# Fitting a minibinder to a Pediococcus NUDIX protein

A methionine sits near the end of a helix in our target, a NUDIX domain-containing protein from Pediococcus, offering a flexible, greasy side chain to pack against. A 64-residue helical minibinder covers it and the surrounding surface.

The target sequence: MFKNEGLPGKILDSKQIYKGPIFTLSQQKIKTPDGLTIDRDVILHGSTVTILAFTPNQHVLLNTEYRVGVNAESLSLPAGLINEGETPLQAAKRELIEKTGYQTTKTEIMTTSTVSAGFSTEKVTLILAQIEPQKTESQHFDSDEFVNSQLIRYSHLKQLIAQGRIRSSQAIAAVGYYEMFCKNK

The starting binder: SNFAAANALMTPEEKQILITVLQAFIAVLQNQLRQLGDTEENRAERERLKQMIAATKENIKELQ

Modelled complex:
Amino acid sequence: MFKNEGLPGKILDSKQIYKGPIFTLSQQKIKTPDGLTIDRDVILHGSTVTILAFTPNQHVLLNTEYRVGVNAESLSLPAGLINEGETPLQAAKRELIEKTGYQTTKTEIMTTSTVSAGFSTEKVTLILAQIEPQKTESQHFDSDEFVNSQLIRYSHLKQLIAQGRIRSSQAIAAVGYYEMFCKNK
Amino acid sequence: SNFAAANALMTPEEKQILITVLQAFIAVLQNQLRQLGDTEENRAERERLKQMIAATKENIKELQ
């Protein structure tokens, strides 16, 4: 029994401080379900997918991509924003085709989680995907984006996580969740 | 359990890699739990995270 599970606060006031291409920073006054009035800085951010994508022969897609938050080229799973009007499954299919050129044969949601709920509205949906092992010939990248994608053995992906060479919490969560709750269903 | 049986054929090296991955998974879940704060609005998600952490710890124990 979980008292007050899921009860929302009431936003009494919201002031936009900064609106950029990636997020909006707002200051909100909130009445909590417990009756407290609080002030919080909130990053309004679109929700995303992160995709653990398998070939029939137990290879997975791994991306190398510059990440401004760590100022480095980083190893990660394919990921992207969920566009307005898309389901997470549609977003995963679109992101895989557009960014990597791999066509999906099956997708399913593993779980949805928060990212940094103390200040950000972003939620990530972890997607398990099956892909064809051959790329399509044509790919389209956004003009401000460069992504190297490669197939590696799934066992190698786990080694990279264990070695600390993949530090993305979404990648660790996708692999951990898959191993715990999906692999042996 | 089904988890231990499904992984029974792993080499010692493969088991250690999986244990380390699952420990990293726990660390991710623990960080998410810390960031949610202990409020009524977060109680359900906090409990879900606690349950996943506990299950993961039990599975690590089964691999050891």

Every structure here, and every gain, loss or tie, is computed rather than measured. Each variant is built on the current lead, the best design so far, and compared with it.

## 1. V28L

On a budget that covers only improved binders, does V28L qualify? It doesn't; predicted binding falls sharply. The binder's Val28, on helix 2, packs against the target's Ser169 and Ile172. With leucine, no reliable bound arrangement emerges, suggesting little room for a longer side chain.

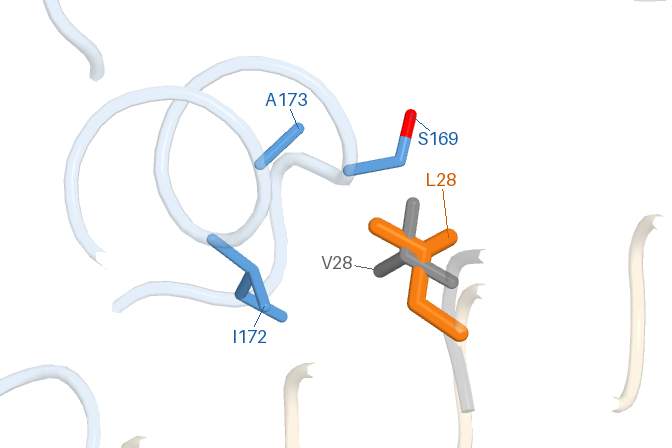
V28L beside target Ser169, Ile172 and Ala173, with the old side chain gray, the new one orange and the target's residues blue. The close-ups each come from a single predicted structure, whose polar contacts are dashed; the text counts only contacts that most of the models share.

## 2. E40G + R43Y

Could E40G + R43Y give the binder a tighter hold? Yes, the modelled hold is tighter, and this becomes the current lead. Binder loop position 40 only grazes the target either way. On helix 3, Tyr43 settles against the target's Phe2, which arginine merely brushed, and the binder's Arg48 gains a hydrogen bond to the backbone of target Thr112. Pairing aromatic rings plausibly helps, but neither substitution can take the credit alone.

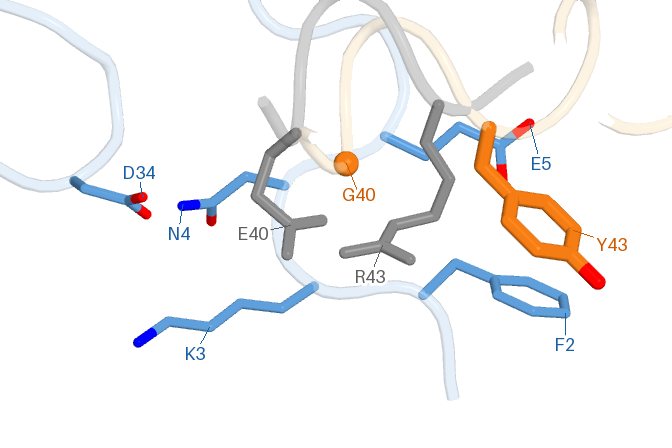
E40G + R43Y near target Phe2, Lys3, Asn4, Glu5 and Asp34.

## 3. A24K

Which way does A24K shift affinity? Upward, by prediction, so it joins the lead. On the binder's helix 2, Ala24 touches target Ile172, whereas lysine reaches Ile161 and Ala162. Lysine's long hydrocarbon stem may cover this nonpolar patch while leaving its charge in water.

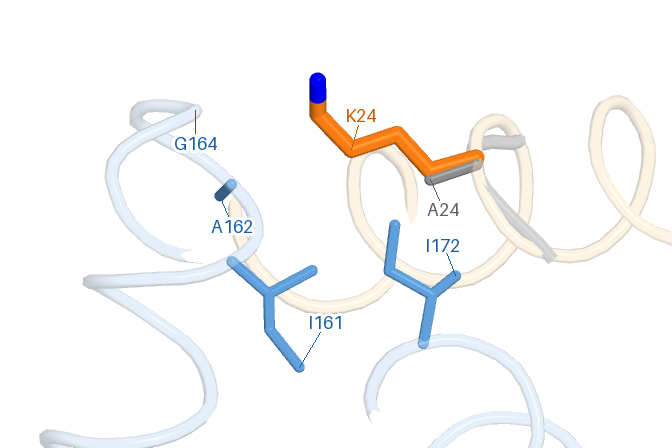
A24K with target Ile161, Ala162, Gly164 and Ile172.

## 4. F25M

Is F25M worth paying for? No; computed binding drops steeply. The binder's Phe25, on helix 2, lies against target Ala173, Gly176, Tyr177 and Met180, and methionine leaves the complex without a dependable model. Small alanine and glycine residues probably create a hollow that a flat ring fills better than a flexible chain.

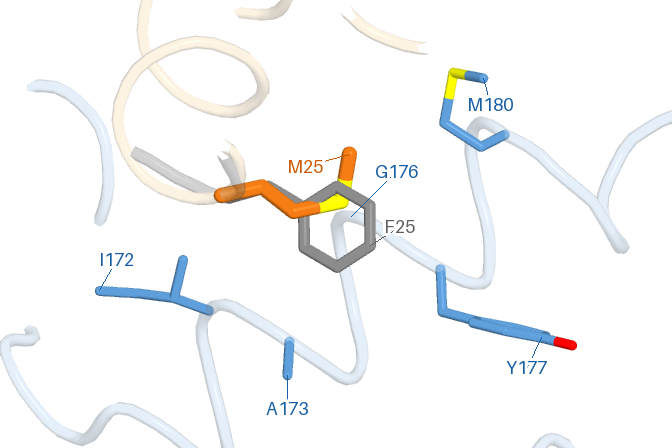
F25M laid onto the earlier design's pose, with target Ala173, Gly176, Tyr177 and Met180.

## 5. F25Y + A55L

Might F25Y + A55L tighten the grip? No, the predicted grip is far looser, with no trustworthy pose. Tyrosine adds a hydroxyl to the binder's well-packed Phe25, while leucine enlarges Ala55, which skims target Met180 from helix 3. Burying a polar group could be costly, as could crowding, and this pair cannot separate the two.

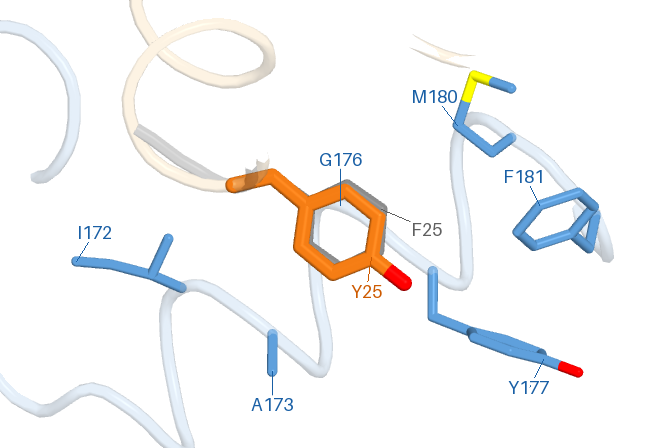
The F25Y substitution laid onto the earlier design's pose, with target Ala173, Gly176, Tyr177 and Met180.

## 6. Q35E + A44P

Where does Q35E + A44P send affinity? Nowhere much; it is predicted to stay level, so the lead stands. On helix 2, binder Gln35 rests on target Ser116, while glutamate only brushes that loop. On helix 3, proline keeps alanine's contact with target Glu5. The binder's Tyr43 also loses its packing on target Phe2, apparently at little net cost.

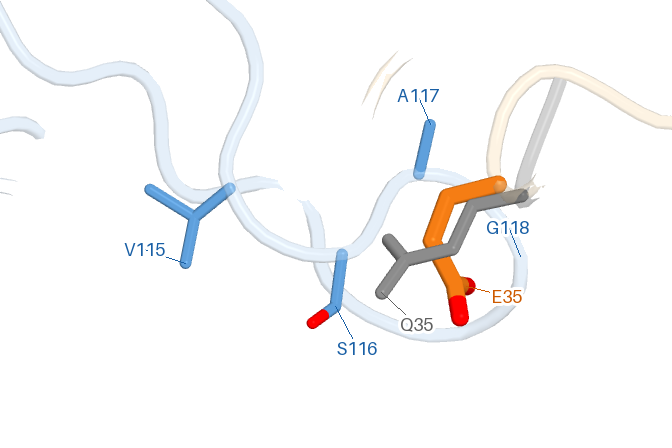
The Q35E substitution beside target Val115, Ser116, Ala117 and Gly118.

## 7. N59R

Does N59R earn a place in the budget? It does; predicted binding rises, and the lead now carries it. Both asparagine and arginine pack against target Met180 from the binder's helix 3. Arginine's longer chain might cover the methionine better, though the unchanged partner leaves the gain unexplained.

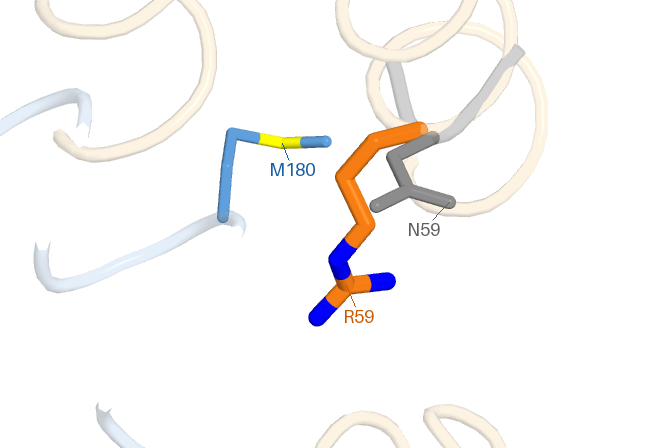
N59R against target Met180.

## 8. Q35I

Could Q35I strengthen the hold? No, the modelled hold stays similar, and the lead is unchanged. In this lead, binder Gln35 only skirts target Val115, Ser116 and Gly118. Isoleucine packs on Ser116, but a small polar residue probably offers a greasy side chain little reward.

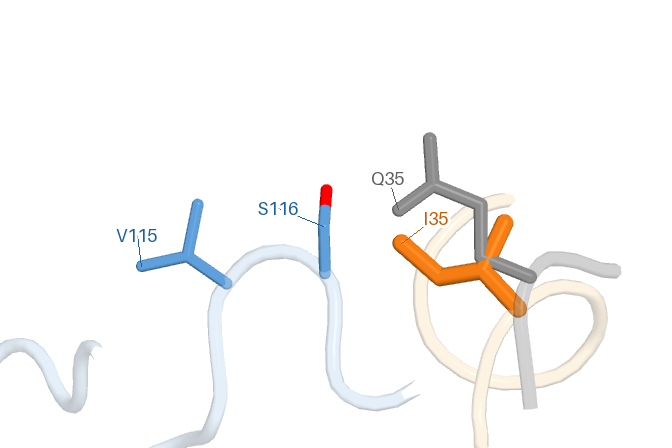
Q35I beside target Val115 and Ser116.

## 9. Y43I

In which direction does Y43I move affinity? Neither; expected affinity is about the same, so tyrosine stays. Isoleucine also packs on target Phe2, and the binder's Glu47 joins that contact. A ring seems optional here, since another nonpolar side chain serves about equally.

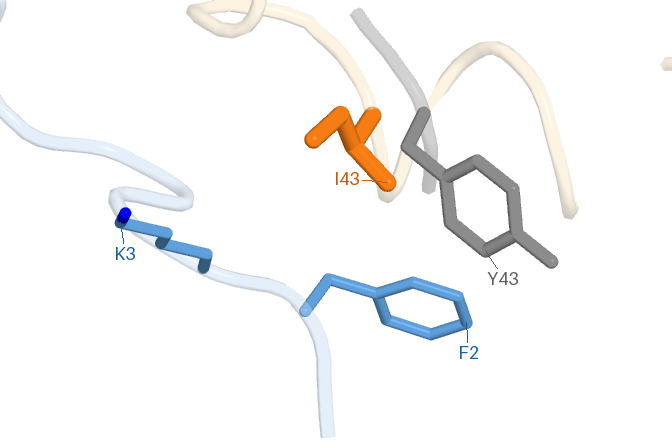
Y43I with target Phe2 and Lys3.

## 10. F3Y

Should a tight budget stretch to F3Y? No; computed binding is flat, and the lead stands. On helix 1, the binder's Phe3 lightly touches target Glu179, Met180 and Asn184, and tyrosine grazes just the latter two. So far toward the rim, an extra hydroxyl can probably stay in water.

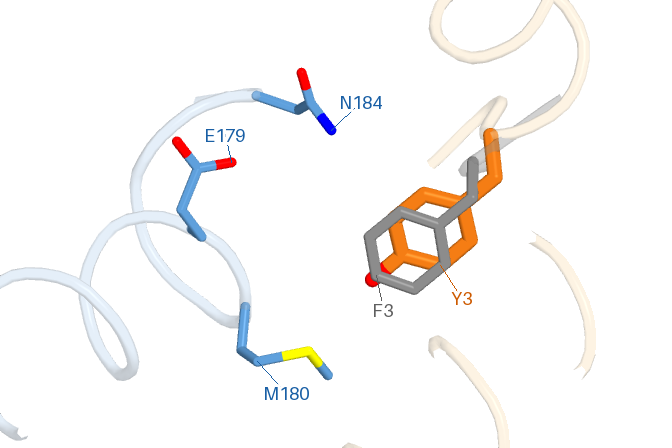
F3Y near target Glu179, Met180 and Asn184.

## 11. F25Y + V28M

Would F25Y + V28M hold the target more tightly? No, far more loosely in the prediction, and the binder shifts position. Its Tyr25 keeps target Ala173 and Gly176 and picks up Ile172, but loses Tyr177 and Met180. Binder Met28 keeps target Ser169 while trading Ile172 for Ala173. The larger pair may push helix 2 out of its seat, though neither substitution is isolated.

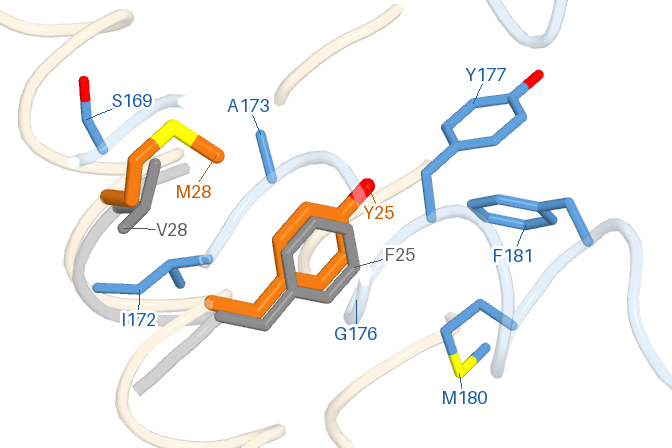
F25Y + V28M with target Ser169, Ile172, Ala173, Gly176, Tyr177 and Met180.

## 12. Q35M

What does Q35M do to affinity? Little; the estimate holds steady, and glutamine stays. Like isoleucine, the binder's methionine turns a glancing touch into packing on target Ser116. Closer contact with this loop again seems to add little.

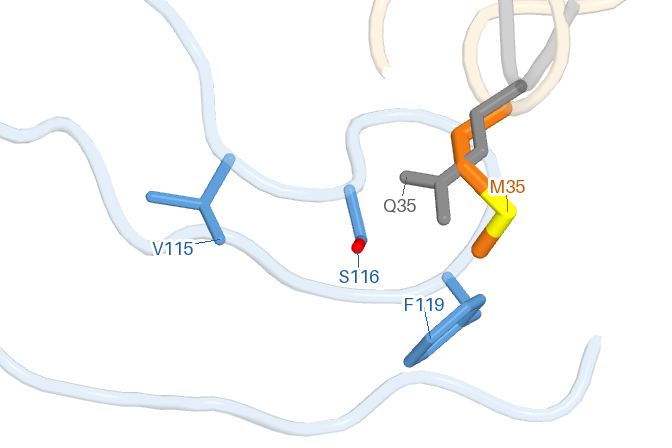
Q35M beside target Val115, Ser116 and Phe119.

## 13. A44K

Does A44K justify the expense? It doesn't; predicted binding is level, so the lead remains. Lysine might be expected to pair with the target's acidic Glu5, yet it only grazes it, as binder Ala44 does in this lead. The hydrogen bond from binder Arg48 to the backbone of target Thr112 reappears without evident benefit.

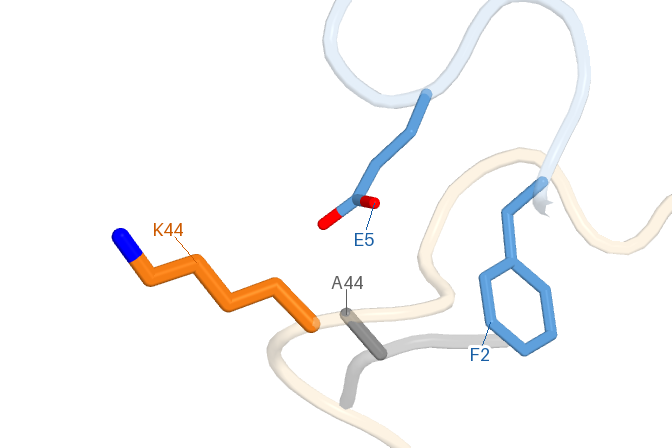
A44K near target Phe2 and Glu5.

## 14. T56Y

Can T56Y firm up the hold? No, the computed hold is much weaker. The binder's Thr56 packs against target Met180 from helix 3, and with tyrosine no convincing complex forms. A bulky ring probably cannot fit where compact threonine already meets the target.

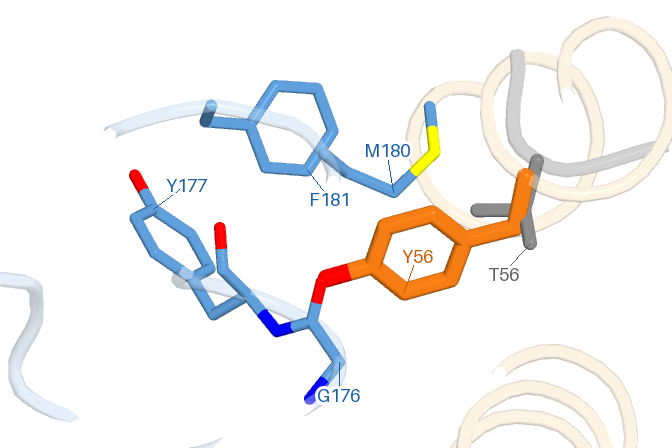
T56Y laid onto the earlier design's pose, with target Gly176, Tyr177, Met180 and Phe181.

## 15. T20A

Does T20A nudge affinity up or down? Neither, according to the prediction, so threonine stays. Both residues pack on target Ala162 from the binder's helix 2, which suggests that threonine's hydroxyl and extra methyl contribute little.

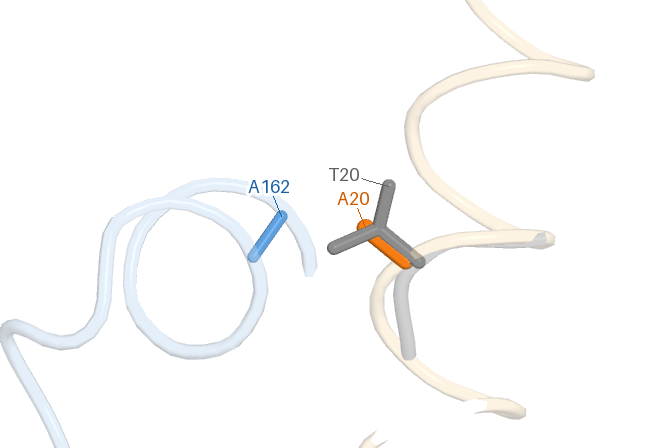
T20A against target Ala162.

## 16. F25V

With funds only for improvements, does F25V make the cut? It doesn't; predicted binding plunges, and the binder's placement becomes uncertain. Valine is nonpolar but probably too short to span target Ala173, Gly176, Tyr177 and Met180 as Phe25 does. Together with the methionine and tyrosine variants, this points to a need for phenylalanine's particular shape.

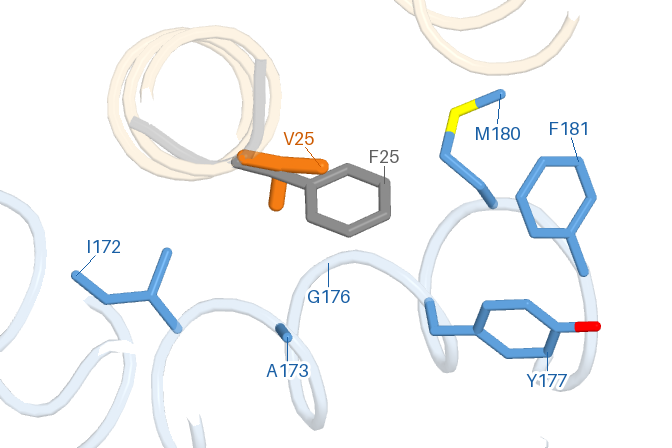
F25V laid onto the earlier design's pose, with target Ala173, Gly176, Tyr177 and Met180.

## What this target wants

The best design comes from variant 7 and carries A24K + E40G + R43Y + N59R. It is predicted to bind far better than the start, with a confidently modelled interface.

Its sequence: SNFAAANALMTPEEKQILITVLQKFIAVLQNQLRQLGDTGENYAERERLKQMIAATKERIKELQ

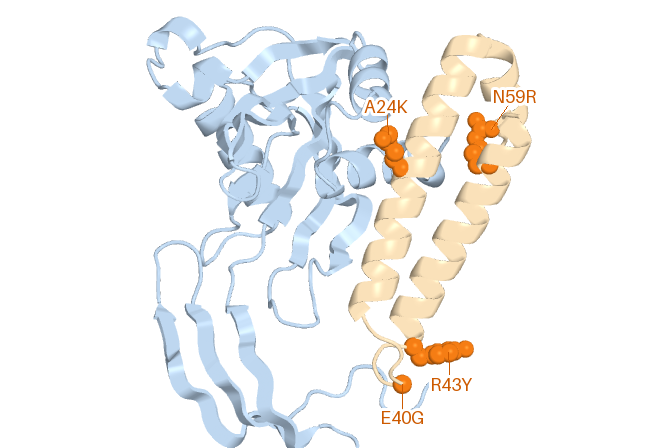
The final complex, with the target pale blue, the binder pale orange and side chains that differ from the start as orange spheres.

The predictions favor a closely fitted, largely nonpolar core. On the binder, that means phenylalanine at 25 over target Ala173, Gly176, Tyr177 and Met180, compact valine at 28 against Ser169 and Ile172, and a small residue like threonine at 56 against Met180. Binder Ile17, Leu18, Val21, Leu22 and Met52 extend the packing along the target's helices, though none is varied here.

Around that core, the models favor long side chains with charged tips: lysine at binder position 24, reaching target Ile161 and Ala162, and arginine at 59, against Met180. Tyrosine or isoleucine at 43 suits target Phe2, alongside glycine at binder position 40. The substitutions tried at binder positions 3, 20, 35 and 44 make little predicted difference. What the predictions warn against is replacing Phe25 or adding bulk at 28 or 56.